Tuning a minibinder against a cell division protein

The surface this binder covers on its target, a cell division protein, is mostly helical. One helix begins with a lysine, a glycine and an arginine and continues through an alanine and a glutamate to a tyrosine, with two phenylalanines from other segments flanking it. All structures and outcomes here come from prediction, and no binding has been measured in an assay.

Target sequence: MTTDDIENYFGSTEKVAEFFGITSEAVYQWRNRTGRLIPKGRAAEAAYRTGGKLVFHPDLYEKRSEASVKLKPQEKGVNRG

Starting binder, 71 residues: SIRRLIEEYLERHPNSPDVSMAVAVSEVYEMVRRGQISKEQMIYFIEILKEDEVSPEFRDLLDRVIEEARQ

Structure prediction before any mutation:
């Protein structure tokens, strides 16, 4: 989930900041992240809180070492229940 | 209990930028209690949150919740 994706969903940087309870500056700084991706935890939180209207794509965050993570992103329904 | 851990965090840190995540963890835990998702699914969600740059206080909460869930 890129910063642009979530800003388009909520309509403004300020609306995104309000959704997460953080500053607009913090949201703006996400544009400097690799691939302009929002933090992985924020993406997972947003997917849960929007009832799946925002989709969590863990593959966008995966590196080679991801395979050693305790639990793989998969069909277990972990992104939302 | 996990609920008490989360409640204490929210009381001590009401203005933290991590409050919305803490609330989400609470709601996910309630889904576990209702049998809607498994403890393992909740732990997976929490491990994702830990990959972020979160406050030390919130990281400590997440670690404690995982430890308690494994009991």
């Amino acid at each position: 989930m890129t910063t642009d994706d979530i800003e388009n969903y909520f309509g403004s940087t300020e609306k995104v900041a309000e959704f997460f309870g953080i500053t607009s500056e913090a949201v703006y700084q996400w544009r400097n992240r690799t691939g302009r991706l929002i933090p992985k935890g924020r993406a997972a939180e947003a997917a849960y809180r929007t009832g799946g209207k925002l989709v969590f794509h863990p593959d966008l965050y995966e590196k080679r070492s991801e395979a050693s993570v305790k639990l793989k992103p998969q069909e277990k329904g972990v992104n939302r229940g | 209990s996990i609920r008490r851990l989360i409640e204490e965090y929210l009381e001590r840190h009401p203005n933290s930028p991590d409050v919305s995540m803490a609330v989400a963890v609470s709601e996910v835990y309630e889904m576990v209690r209702r049998g809607q998702i498994s403890k393992e699914q909740m732990i997976y969600f929490i491990e994702i949150l830990k990959e972020d740059e979160v406050s030390p206080e919130f990281r400590d909460l997440l670690d404690r919740v995982i430890e308690e869930a494994r009991q």

From the binder's second helix, Ser20 hydrogen bonds to the target's Phe20, Arg42 and Glu45, while Ala24, Glu27 and Val28 rest on target Tyr48. From the third, Phe45, Ile48, Leu49 and Glu51 cover the target's Lys40, Gly41, Ala44 and Phe56, and the following loop places Asp52 against the target backbone. Every edit is in the binder, and each mutant is made from and compared with the baseline, the best design up to that point.

The first mutant, p.Arg70His, scores level with the baseline and is not kept. This position in the fourth helix has no steady target contact with either side chain. Binder Met21 loses its packing on target Gly41, at no apparent cost.

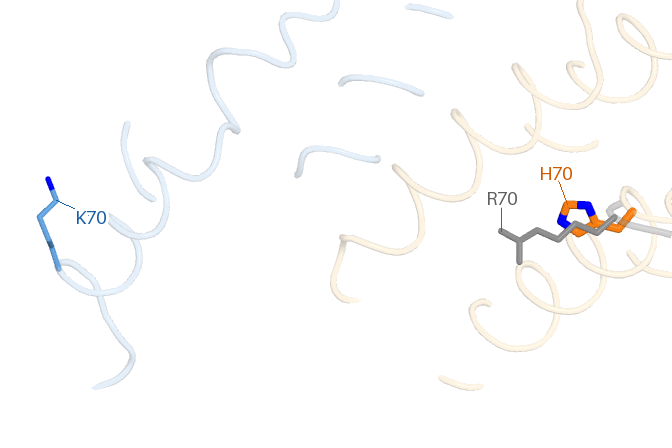
The p.Arg70His edit near target Lys70, with the old side chain gray, the new one orange and target residues blue, as in all the close-ups. These views use one predicted model apiece and draw its polar contacts as dashes; the text goes by what most predictions agree on, which may be fewer bonds.

With p.Val28Met, the design scores far above the baseline and replaces it. Both valine and methionine pack on target Tyr48 from the second helix, and binder Met21 again comes off target Gly41. Since residue 28 gains no new partner, the likely explanation is fit: a long, flexible, sulfur-containing side chain can lie along an aromatic ring in a way that short, branched valine cannot.

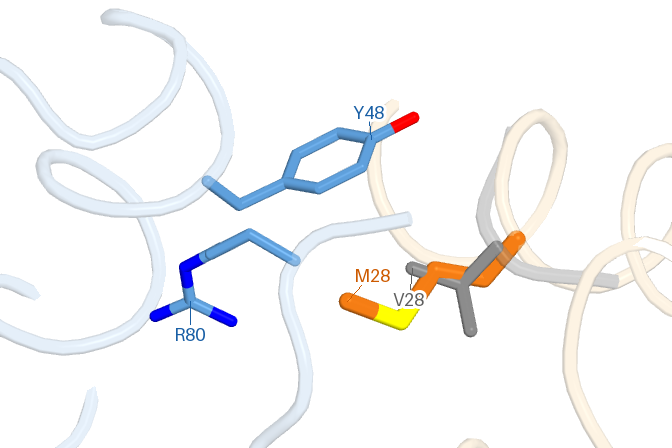
The p.Val28Met edit with target Tyr48 and Arg80.

Next, p.Glu51Trp scores far below the baseline. The glutamate, on the third helix, packs on target Lys40 and forms a salt bridge with it. The tryptophan mutant cannot be placed reliably on the target, so its contacts are unknown, though a bulky ring may simply not fit beside the lysine.

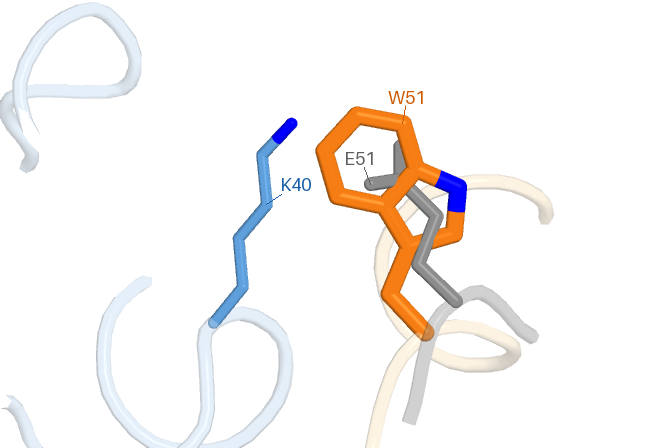
The p.Glu51Trp edit beside target Lys40, with the mutant laid onto the earlier pose.

Combining p.Tyr44Ile with p.Glu51Gly also gives a design that scores far below the baseline. Binder Tyr44 only grazed target Pro58, isoleucine holds no contact, and glycine gives up both packing and salt bridge at target Lys40. The binder shifts, losing Ser20's packing on target Phe20 and Asp52's bond to the target Lys40 backbone. Glycine also tends to weaken helices, but either edit could be responsible.

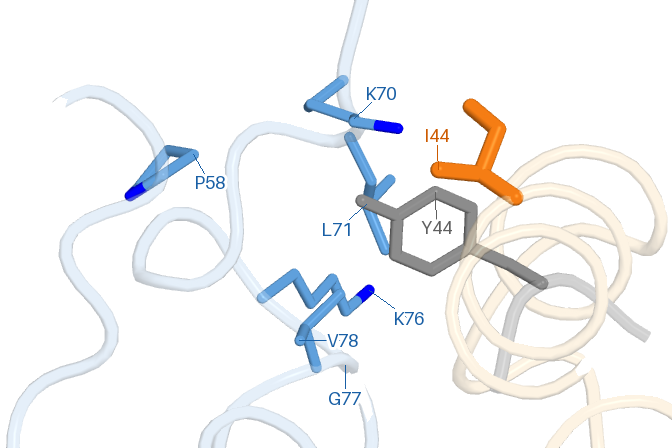
The p.Tyr44Ile edit with target residues including Pro58, Lys70 and Leu71.

On its own, p.Phe45Leu scores far below the baseline. The binder's phenylalanine spans target Ala44 and Glu45, whereas leucine reaches only Ala44, and binder Glu27 loses its hydrogen bond to target Tyr48. A broad ring seems to cover this face of the helix better than a smaller aliphatic group.

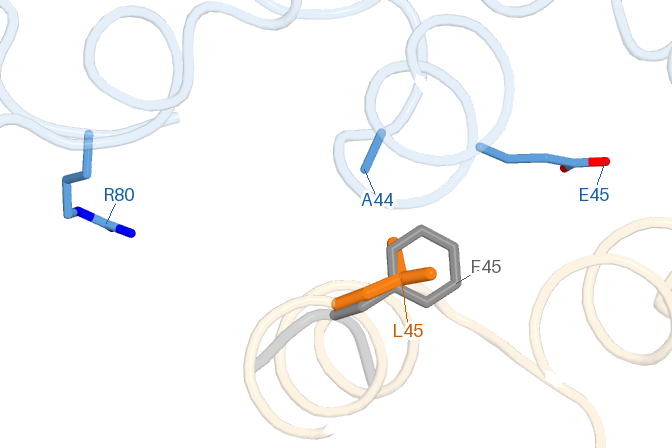
The p.Phe45Leu edit with target Ala44, Glu45 and Arg80.

The pair p.Met31Arg and p.Leu49Phe scores above the baseline, and both edits are carried forward. On the second helix, Met31 packed on target Tyr48, and arginine hydrogen bonds to it instead. On the third, Leu49 touched only target Gly41, while phenylalanine also covers Ala44 and Glu45, plausibly because glycine and alanine leave room for a ring.

The pose adjusts as well. Binder Met21 regains target Gly41, Ala24 moves from target Tyr48 to Arg49, Phe45 trades target Glu45 for Tyr48, and Glu27 loses its bond to that tyrosine. This mutant alone cannot divide the credit between its edits.

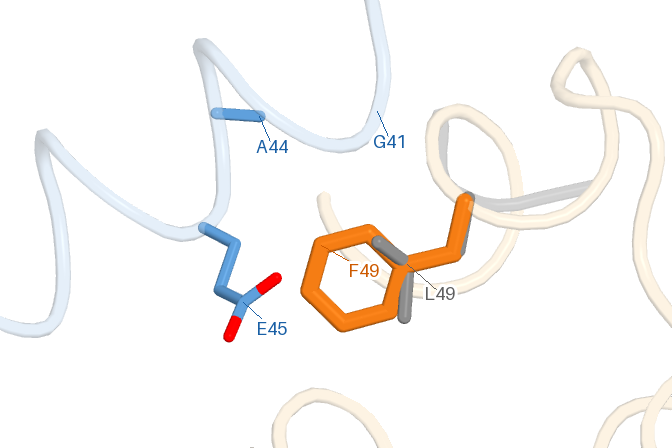
The p.Leu49Phe edit with target Gly41, Ala44 and Glu45, the old binder laid onto the new pose.

A mutant carrying p.Tyr44Met and p.Glu51Asp scores far below this new baseline. Methionine loses the tyrosine's glancing contacts with target Phe56 and Pro58. Aspartate keeps the salt bridge to target Lys40 but no longer packs on it. The binder moves, breaking the bonds from Arg31 to target Tyr48 and from Asp52 to the target Arg42 backbone. Whichever edit is at fault, keeping the salt bridge is not enough.

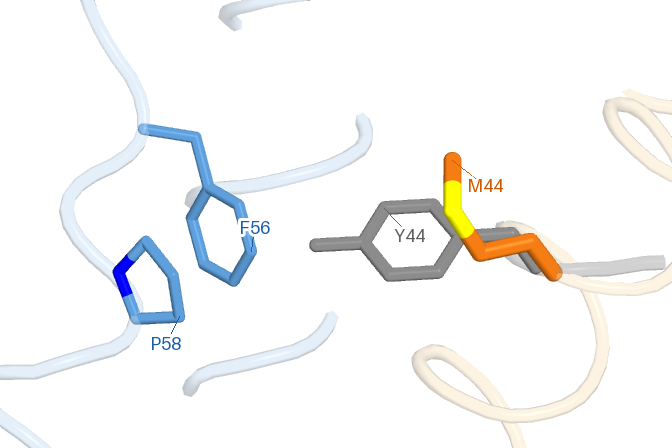
The p.Tyr44Met edit with target Phe56 and Pro58.

Trimming the third helix with p.Ile48Ala produces a mutant that scores below the baseline. Isoleucine lies against the target's Lys40, Ala44 and Phe56, and alanine retains only Phe56. Binder Ala24 picks up target Tyr48, but that apparently does not make up for the lost hydrophobic filling.

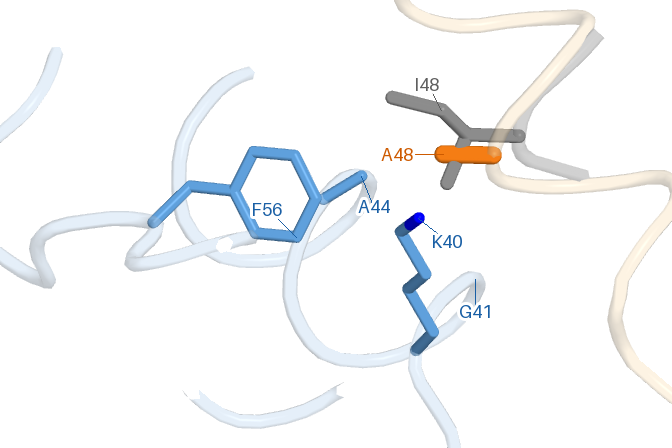
The p.Ile48Ala edit with target Lys40, Gly41, Ala44 and Phe56.

One residue along, p.Phe49Val scores below the baseline too. Where the ring covered target Gly41, Ala44 and Glu45, valine just brushes Gly41. Binder Ala24 and Phe45 return to their earlier partners, and Asp52 stops packing on target Gly41. The ring therefore seems to supply surface of its own and to position its neighbors.

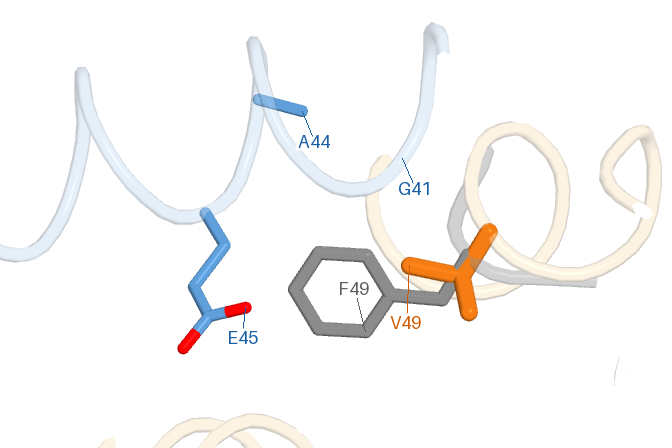
The p.Phe49Val edit with target Gly41, Ala44 and Glu45.

The p.Ser26Gly mutant scores about the same as the baseline, which stays in place. Neither residue holds a contact with the target, and the second helix appears to tolerate a glycine here.

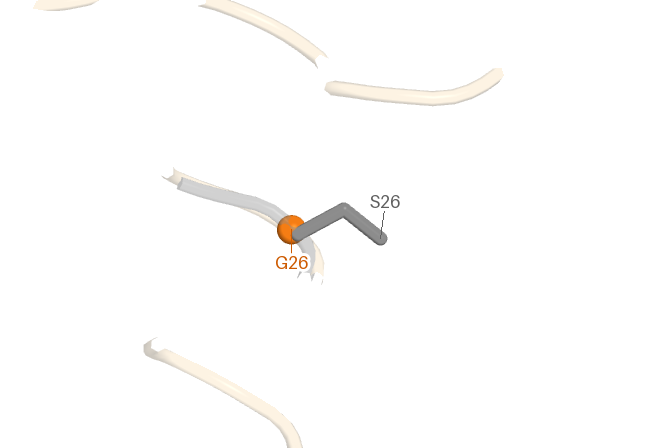
The p.Ser26Gly edit, with no target residue close enough to draw.

For p.Gln41Ala the result is again a tie, and the edit is left behind. This third-helix position is off the interface before and after. Binder Ala24 loses its packing on target Arg49, suggesting that this contact matters little.

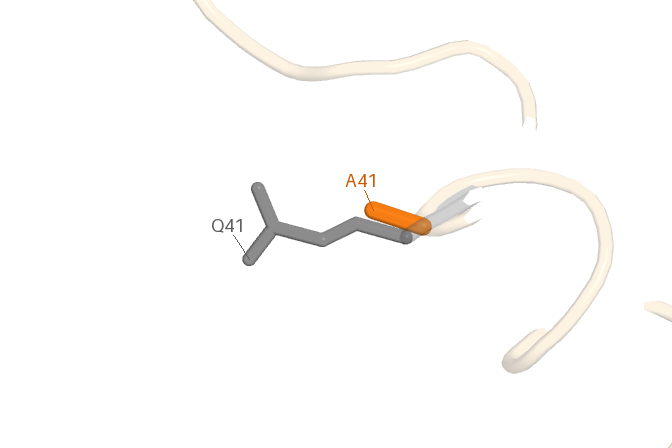
The p.Gln41Ala edit, with no target residue near enough to show.

Together, p.Ile37Val and p.Phe49Val score below the baseline. Binder residue 37, in a loop, has no steady target contact in either form. Val49 again barely reaches target Gly41, binder Phe45 swaps target Tyr48 for Glu45, and Asp52 loses its packing on Gly41. The result resembles p.Phe49Val alone, so the missing ring probably accounts for it.

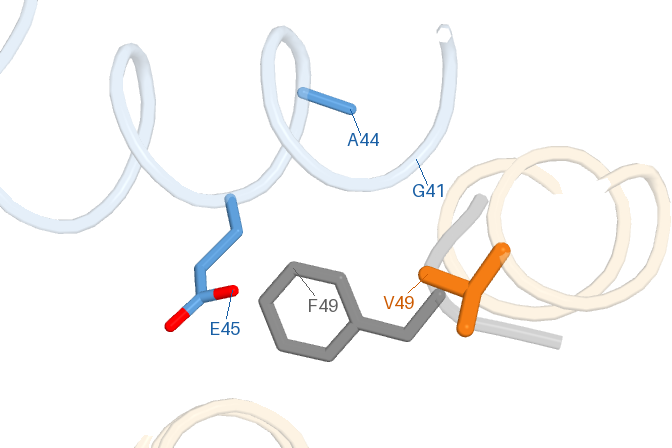
The p.Phe49Val edit in the double mutant, with target Gly41, Ala44 and Glu45.

The p.Asp52Asn mutant scores far below the baseline. From its loop, the aspartate packs on target Pro39 and Gly41 and hydrogen bonds to the backbone of Lys40, Gly41 and Arg42. Asparagine keeps only the Gly41 packing, and binder Ala24 comes off target Arg49. The start of a helix exposes backbone NH groups and a partial positive charge, which suit a carboxylate. A neutral amide of nearly the same shape is presumably a poor cap.

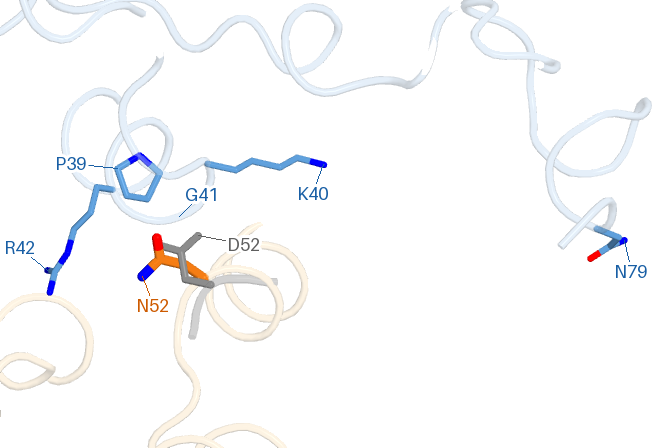
The p.Asp52Asn edit with target Pro39, Lys40, Gly41, Arg42 and Asn79.

Making the same acid-to-amide change next door, p.Glu51Gln scores on a par with the baseline and is not adopted. Glutamine still packs on target Lys40 and replaces the salt bridge with a hydrogen bond. Read alongside the tryptophan, glycine and aspartate mutants, this suggests that a slender polar side chain of the right length matters more than charge, although the latter two also changed binder Tyr44.

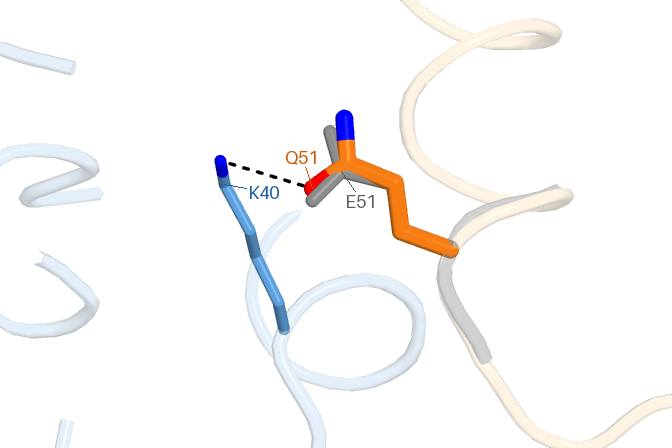
The p.Glu51Gln edit with target Lys40.

With p.Ala24Thr and p.Glu47Lys, the design scores much like the baseline, and neither edit is retained. Threonine packs on target Tyr48 where alanine touched Arg49, and the charge reversal at binder residue 47 involves no steady target contact. The pose shifts and binder Met21 leaves target Glu45, without a clear net effect.

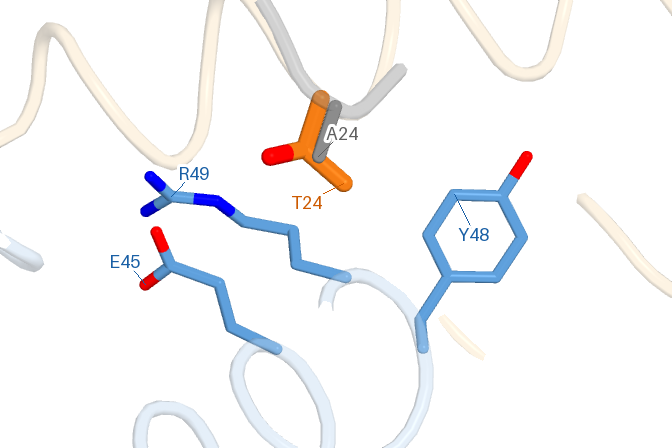
The p.Ala24Thr edit with target Glu45, Tyr48 and Arg49.

Removing a hydroxyl with p.Ser20Ala gives a mutant that scores far below the baseline. The binder's serine hydrogen bonds to the target's Phe20 backbone, Arg42 and Glu45, while alanine keeps only the packing on Phe20. A salt bridge appears between binder Asp18 and target Arg42 but does not compensate. The hydroxyl probably satisfies polar groups that become enclosed in the complex.

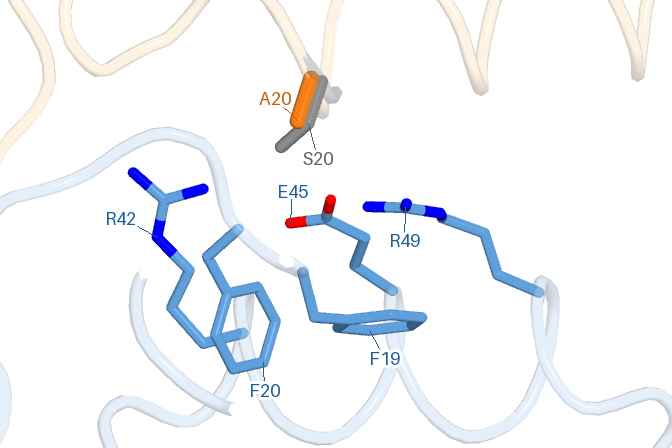
The p.Ser20Ala edit with target Phe19, Phe20, Arg42, Glu45 and Arg49.

The combination of p.Glu27Met and p.Phe45Tyr scores below the baseline. Binder residue 27 skims target Tyr48 in both forms, and the new tyrosine packs on target Ala44 and Tyr48 just as phenylalanine did. The contacts do not explain the drop, and the two edits cannot be separated.

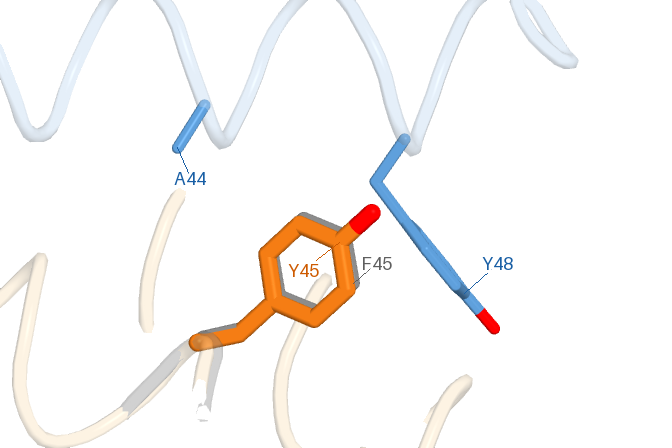
The p.Phe45Tyr edit with target Ala44 and Tyr48.

Restoring the original residue with p.Met28Val scores far below the baseline. Valine still packs on target Tyr48, but the binder shifts. Its Glu27 settles onto that tyrosine, while its Met21, Ala24 and Phe49 lose target Glu45, Arg49 and Ala44, respectively. Methionine's reach may let it meet the tyrosine without pulling the rest of the interface out of register.

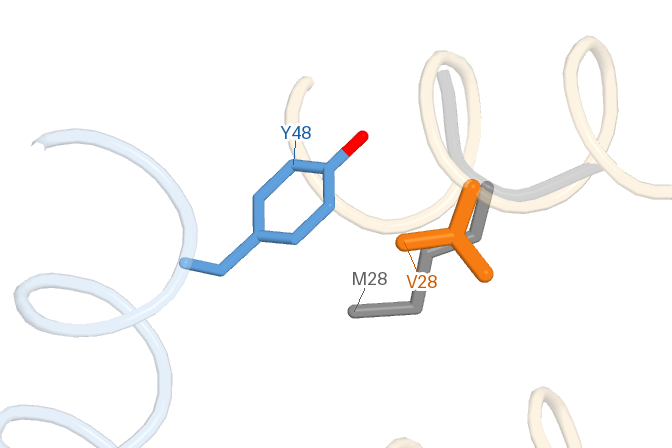
The p.Met28Val edit with target Tyr48, the old binder laid onto the new pose.

Pairing p.Met21Gln with p.Met28Tyr scores far below the baseline. Binder Met21 packed on target Gly41, Arg42 and Glu45; glutamine keeps Glu45 and hydrogen bonds to the Gly41 backbone. Tyr28 still packs on target Tyr48, and binder Glu27 joins it, but binder Ala24, Phe49 and Asp52 lose packing on target Arg49, Ala44 and Gly41, respectively. Either the added polarity or the rigid ring could be the cause.

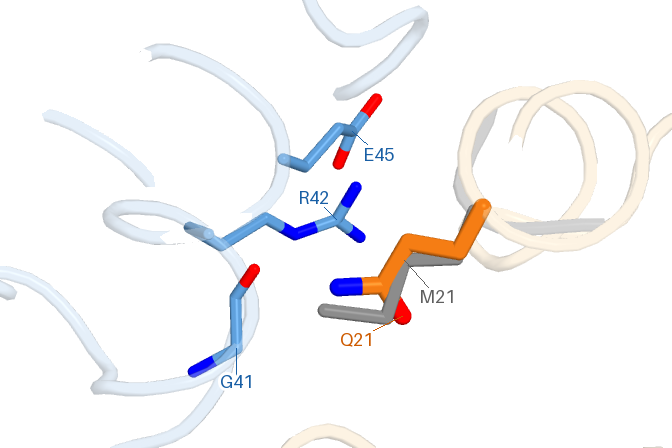
The p.Met21Gln edit with target Gly41, Arg42 and Glu45.

The best design overall carries p.Val28Met, p.Met31Arg and p.Leu49Phe. It scores far above the starting binder, and its interface is predicted with confidence.

Final binder: SIRRLIEEYLERHPNSPDVSMAVAVSEMYERVRRGQISKEQMIYFIEIFKEDEVSPEFRDLLDRVIEEARQ

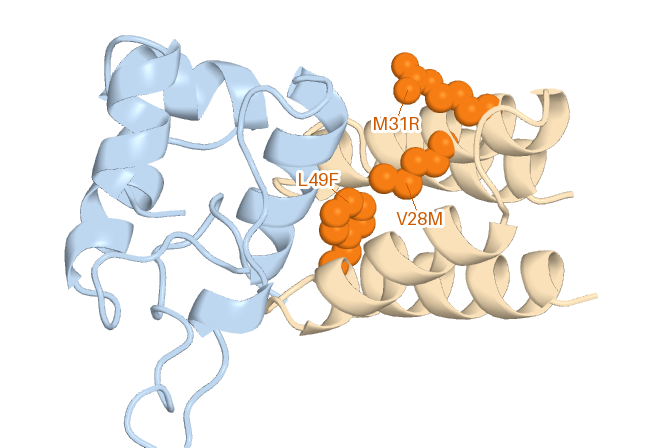
The final complex, with the target pale blue, the binder pale orange and side chains that differ from the start as orange spheres.

For this target, the predictions favor a binder with two precise polar anchors: an aspartate at 52 to cap the backbone of target Lys40 to Arg42, and a serine at 20 to link target Phe20, Arg42 and Glu45. They also favor substantial hydrophobic cover, with phenylalanines at binder positions 45 and 49 over the target helix around Ala44, isoleucine at 48 between target Lys40 and Phe56, and methionine at 28 on target Tyr48. Binder position 51 can be glutamate or glutamine, either of which lies along target Lys40. Binder Met21, Arg31 and Tyr44 are reasonable to keep, though none was changed alone.

The changes to avoid, judging by these predictions, are removing the charge at binder position 52 or the hydroxyl at 20, shrinking the side chains at 28, 45, 48 or 49, and putting tryptophan at 51. Edits away from the interface, at binder positions 26, 41 and 70, make little predicted difference.